The starting design is a nanobody that sits against a largely helical face of its target, a Fido domain-containing protein from Halobacteria. All structures and outcomes here are computed from a model of the interface, and none is measured.

Target sequence: MSDELPTAKEILATHELVEEHWDLKYRGTRVAAPRLKFKRLLRRVSESEPVYPRAAALLREIATEHYFEDGNKRTAWLTMRDYLDRHGEKPADTGETAVQVMKRIRRFDTEELAIWLVTGDLDHDKLEP

Starting binder: EVQLVESGGGLVQPGGSLTLSCAASGSVSSIDDAAWYRQAPGKKRELVAGIDTFGETDYMDSVKGRFTISRDNAKNSVYLQMNSLRAEDTAVYYCAAIVSGSGVRRYWGQGTLVTVSS

Predicted starting complex, target first:
Amino acid sequence: MSDELPTAKEILATHELVEEHWDLKYRGTRVAAPRLKFKRLLRRVSESEPVYPRAAALLREIATEHYFEDGNKRTAWLTMRDYLDRHGEKPADTGETAVQVMKRIRRFDTEELAIWLVTGDLDHDKLEP
Amino acid sequence: EVQLVESGGGLVQPGGSLTLSCAASGSVSSIDDAAWYRQAPGKKRELVAGIDTFGETDYMDSVKGRFTISRDNAKNSVYLQMNSLRAEDTAVYYCAAIVSGSGVRRYWGQGTLVTVSS
């Protein structure tokens, strides 16, 4: 099965769905040339190995780089979830721990997030306030 | 293909309660984000309540404390418990859901009418 990273257009479309679904007050992108910026993001993501390392990179980059005025974390999760689903995979942890990871996502690097997506394992000390 | 089917609407007196249900069927493993919208005659459709894949919720100000959105992932279902109903809650209520898999897509139900009247 070949790797199927999302396109820049798909990431933008996913964010539009988040904006519409939650009726977000602050909309649109925070960056000039968002399609180009997402193409660069996807090039960086492609430097990781398929599947879980790339899923983790998508999640972290979109959640933390503030491409959008609002909805960054929800867009990041949906984009990562869809990428895994295209490859017949699912994240190991979708419960209360996942909420805490997303709130503190900057504390984890991409490798740690990839392990967490595969196994649910992570350094729980990094979830402390 | 995913289909959302709402149920539970009806006529109720002010101060009464209703529970709306939304069931997803078709080619769906799970719902990611879900919401209830409503539209009264002559008005724009508005977000009433949303619940994300993690169970975190948000509500419009006028329904906070009266309405509760919840989900049952095993049944691919979303609920809206509506208490202390008022005349201004009269509207067609729509379920909306975002589903990931073979693209990220948003689906709408056909709506269920809630009428709050003496």

Numbering is sequential along each chain, with no antibody scheme applied. Residues belong to the binder unless marked as the target's.

In CDR1, D32 forms a salt bridge with target R81, while D33 lies against target H21 and W22. In CDR2, F54 rests on a hydrophobic patch of target W77, A98, V99 and M102. In CDR3, I98 meets target L17, H21 and L78, and R106 pairs with target E20.

What does D58T/S100I do to this starting design?

Prediction: The modelled interface improves, making this the current lead. In CDR2, T58 settles against target W22, which the aspartate only grazed. In CDR3, S100 touched target R81 and D82, whereas I100 touches R81 and D85. Added nonpolar contact may outweigh the loss of a salt bridge to target R74 and two backbone hydrogen bonds to target D82, though neither mutation can take sole credit.

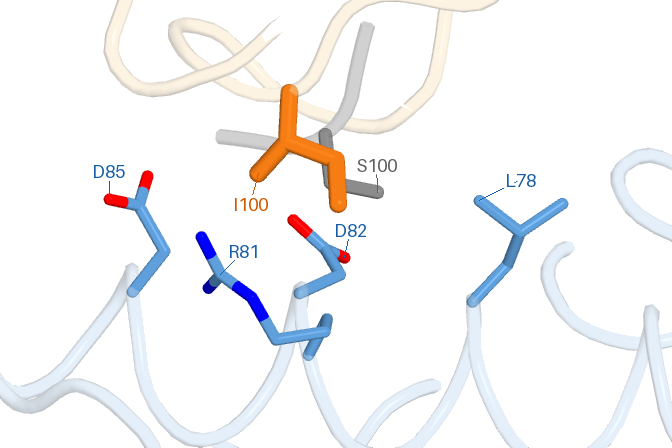
S100I is shown with the old side chain gray, the new one orange, and target L78, R81, D82 and D85 blue. These views use one predicted model apiece and draw its polar contacts as dashes; the discussion ignores those that don't recur across predictions.

How does R106H, in CDR3, compare with the current lead?

Prediction: It comes out ahead and is kept. Like the arginine, histidine touches target E20 and H21 and hydrogen-bonds to the latter, but it also reaches target L17. Nearby, W108 gains a hydrogen bond to target E20. A compact ring may fit this helix better than a long, flexible chain.

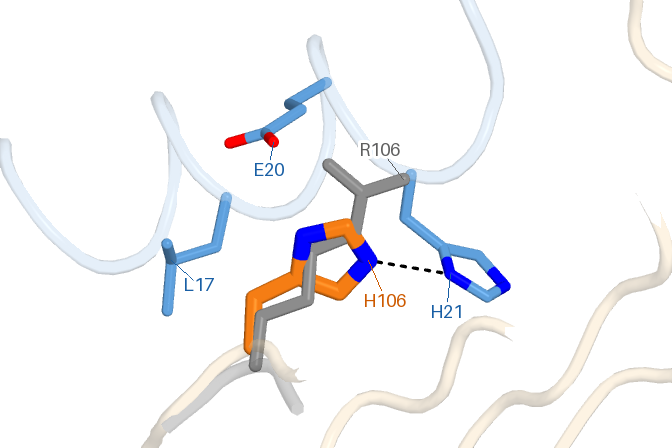
R106H is shown beside target L17, E20 and H21.

What follows from T53G/F54Y in CDR2?

Prediction: Predicted binding is stronger, and both mutations carry forward. Where T53 leaned on target W77, G53 hydrogen-bonds to it through the backbone. Y54 keeps the hydrophobic patch and trades target T94 for K73. Glycine may let the loop approach more closely, and tyrosine may suit the patch's polar rim, but the trial does not separate their effects.

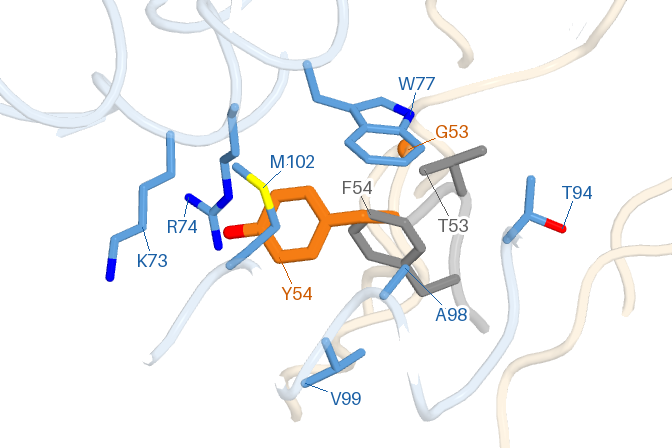
T53G/F54Y appears with target residues including K73, W77, A98, V99 and M102.

What if CDR1 takes D32W?

Prediction: The effect is negative, so D32 stays. Tryptophan still touches target L78 and R81 but cannot make the salt bridge, and S30 loses its hydrogen bond to that same arginine. The bulky ring apparently does not repay the lost polar contacts.

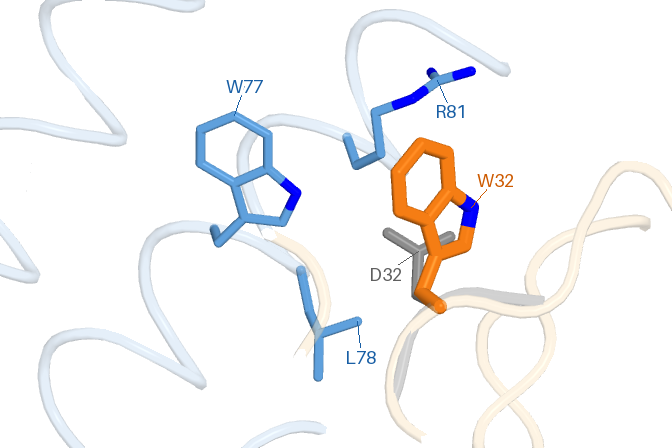
D32W is drawn with target W77, L78 and R81.

How does D32Y fare at the same position?

Prediction: Modelled binding is about unchanged, and the current lead stands. The same two polar contacts vanish, but tyrosine reaches target W77 as well as L78 and R81. That extra packing may compensate, which suggests a charge here is not essential.

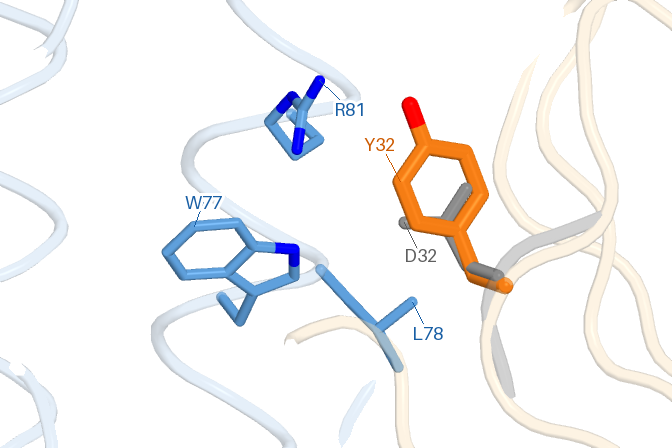
D32Y is drawn with target W77, L78 and R81.

What happens with D33K/A34H, further along CDR1?

Prediction: The modelled interface deteriorates sharply, and the pair is dropped. K33 remains against target H21 and W22 but lacks the aspartate's hydrogen bond to W22. A34 brushed both target residues, while H34 finds no steady partner, and A35, Y54 and I98 each lose a contact. The larger side chains may disturb how the binder sits.

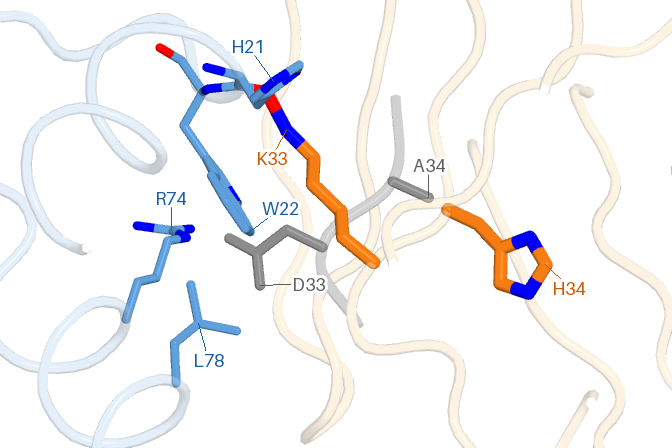
D33K/A34H appears with target H21, W22, R74 and L78.

And what about D33N/A34R?

Prediction: This pair comes out behind the current lead. N33 preserves the hydrogen bond to target W22 and adds a backbone one to target H21, while R34 only skims them, as alanine did. I98 loses target V18, but with gains elsewhere, the contacts do not readily explain the result. Removing an acid and adding a base near target R74 may be unfavorable.

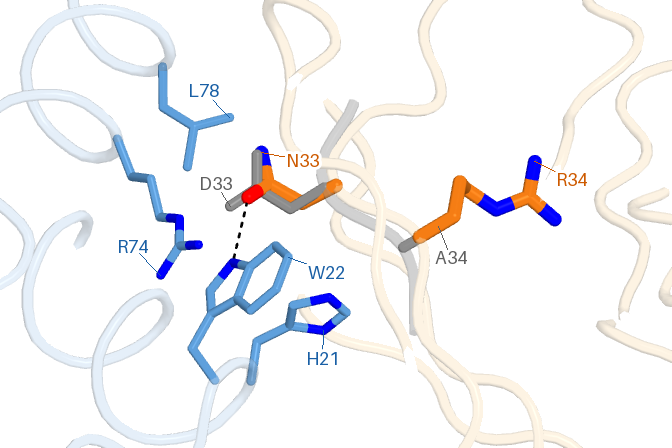
D33N/A34R appears with target H21, W22, R74 and L78.

What does S30Q/T58F do across CDR1 and CDR2?

Prediction: Expected binding is much the same, so neither mutation is kept. Q30 gives up the serine's hydrogen bond to target R81, and F58, like the threonine in the current lead, hardly reaches target W22. Both positions seem peripheral in this design.

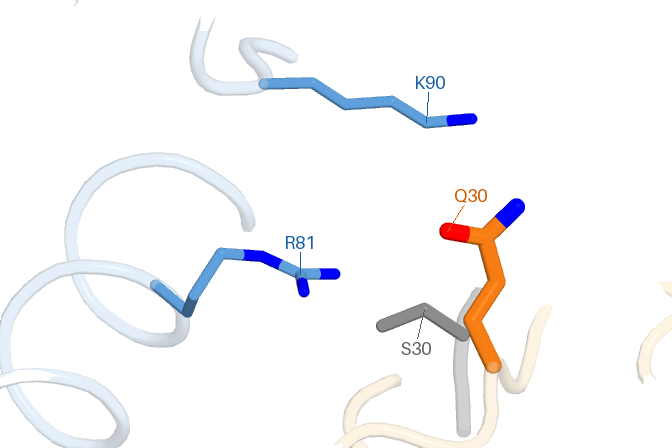
S30Q is shown with target R81 and K90.

How does S29H/V104L play out in CDR1 and CDR3?

Prediction: It draws level with the current lead, which stays. H29 hydrogen-bonds to target D85 as serine did. L104 keeps the valine's contact with target D82 and adds target T14 and L78, but I100 and H106 each lose a contact, so the changes may cancel.

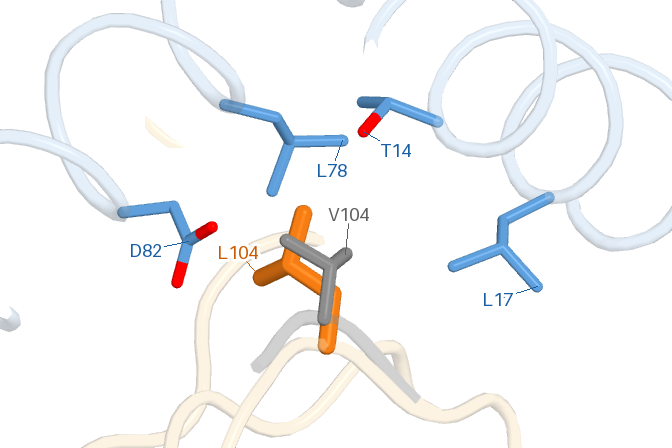
V104L is shown with target T14, L17, L78 and D82.

What is the effect of S29P alone?

Prediction: The computed effect is neutral, and serine is retained. Proline has no hydroxyl for the hydrogen bond to target D85 and makes no lasting contact. That bond seems to contribute little.

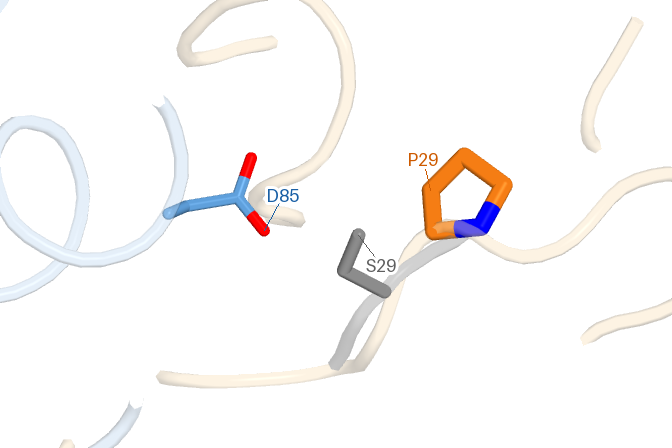
S29P is drawn with target D85.

What happens when CDR3 takes I100L?

Prediction: Modelled binding holds steady, and I100 remains. Isoleucine in the current lead touches target R81, D82 and D85, and leucine keeps the first two. This spot appears to accept either branching pattern.

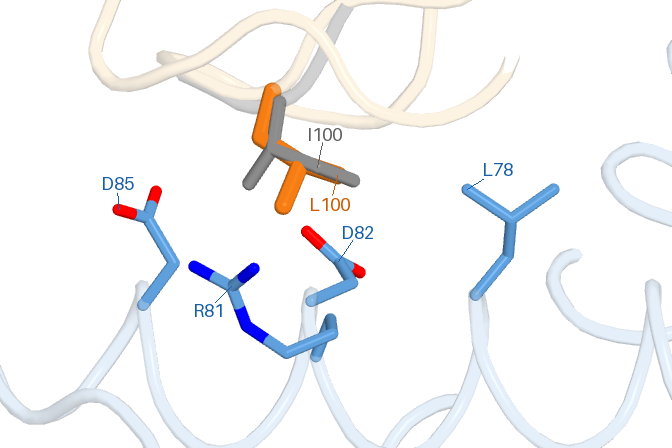
I100L is drawn with target L78, R81, D82 and D85.

Where does A34L/H106D land?

Prediction: Predicted binding is weaker, and the pair is set aside. L34 is as marginal to the interface as alanine was. D106 keeps only target L17, losing the histidine's contacts with target E20 and H21, hydrogen bond included. Repulsion from target E20 is a plausible cause, although A34L could also contribute.

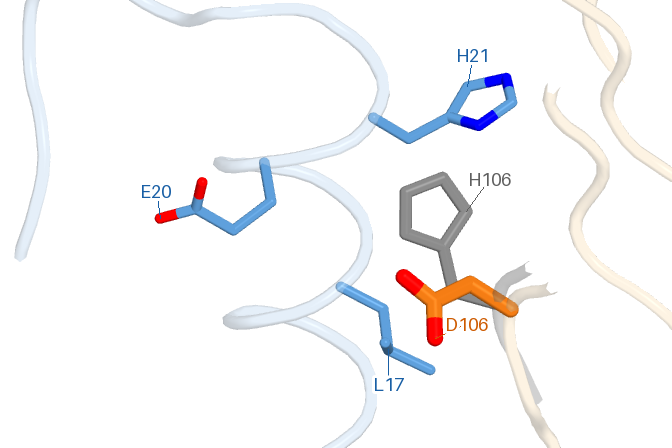
H106D is shown beside target L17, E20 and H21.

What does A34S do by itself?

Prediction: The modelled interface neither improves nor deteriorates, so alanine stays. S34 turns a glancing contact with target H21 into a backbone hydrogen bond. Meanwhile D32 loses its salt bridge and D33 its packing against target H21, perhaps offsetting the gain.

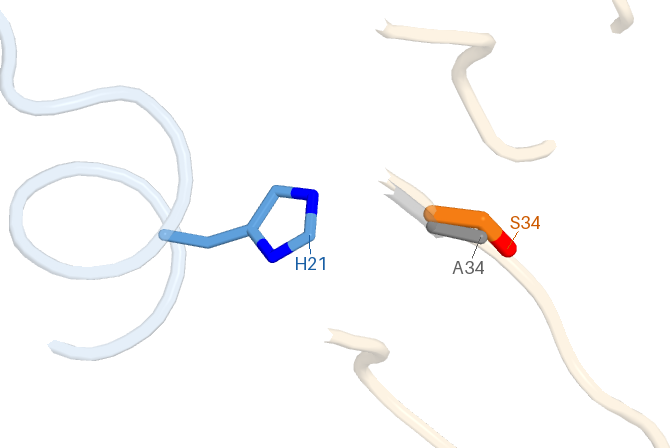
A34S is shown beside target H21.

How does S29R/D52I compare?

Prediction: Computed binding is essentially unchanged, and the current lead holds. R29 replaces a hydrogen bond to target D85 with a salt bridge. In CDR2, I52 still lies against target W22 and R74 but forfeits the aspartate's salt bridge to R74. One ion pair may be standing in for the other.

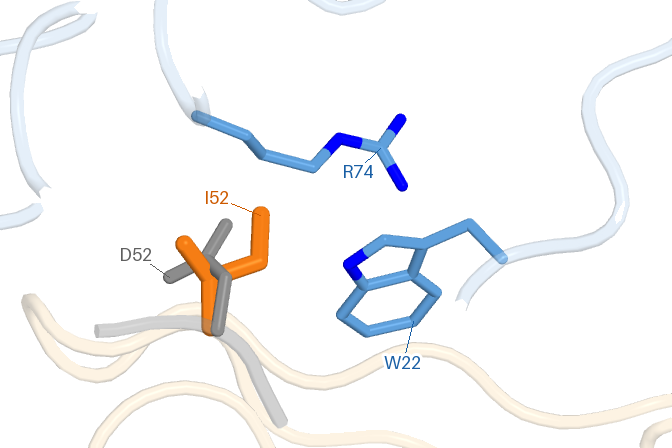
D52I appears with target W22 and R74.

What comes of D32F/Y54F?

Prediction: Predicted binding is greatly reduced, and the pair is discarded. F32 touches target L78 and R81 without the salt bridge, the neighboring S30 hydrogen bond or the reach to target W77 that Y32 had. F54 keeps the hydrophobic patch but loses target K73. Losses in two loops may compound, though their shares are unknown.

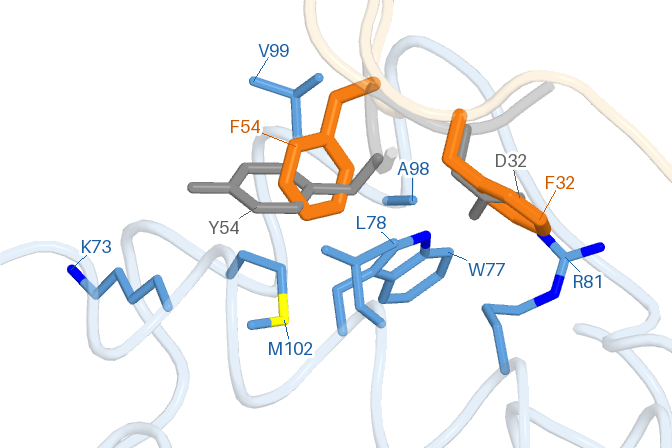
D32F/Y54F appears with target K73, W77, L78, R81, A98, V99 and M102.

The best design overall carries T53G/F54Y/D58T/S100I/R106H, and its predicted binding is far stronger than that of the starting design.

Final binder: EVQLVESGGGLVQPGGSLTLSCAASGSVSSIDDAAWYRQAPGKKRELVAGIDGYGETTYMDSVKGRFTISRDNAKNSVYLQMNSLRAEDTAVYYCAAIVIGSGVRHYWGQGTLVTVSS

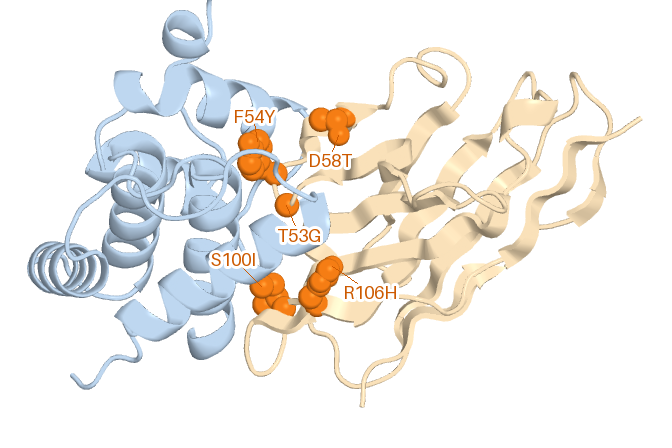
The whole final complex shows the target in pale blue, the binder in pale orange and the side chains that differ from the start as orange spheres.

Against this target, the predictions favor a binder that covers two neighboring surfaces. Around target L17, E20, H21 and W22, they favor histidine at 106 and are consistent with keeping hydrophobic I98, hydrogen-bonding D33 and a small residue at 34. Around target K73, W77 and the adjoining hydrophobic patch, they favor glycine at 53 together with tyrosine at 54. Nearby target R81 is served by aspartate at 32, with tyrosine tolerated, and by isoleucine or leucine at 100.

Positions 29, 30, 52, 58 and 104 accept the alternatives tried on this final design, mostly in pairs, without predicted gain. The predictions argue against tryptophan at 32, phenylalanine at both 32 and 54, replacing D33 while enlarging residue 34, and an acid at 106, facing target E20, combined with leucine at 34.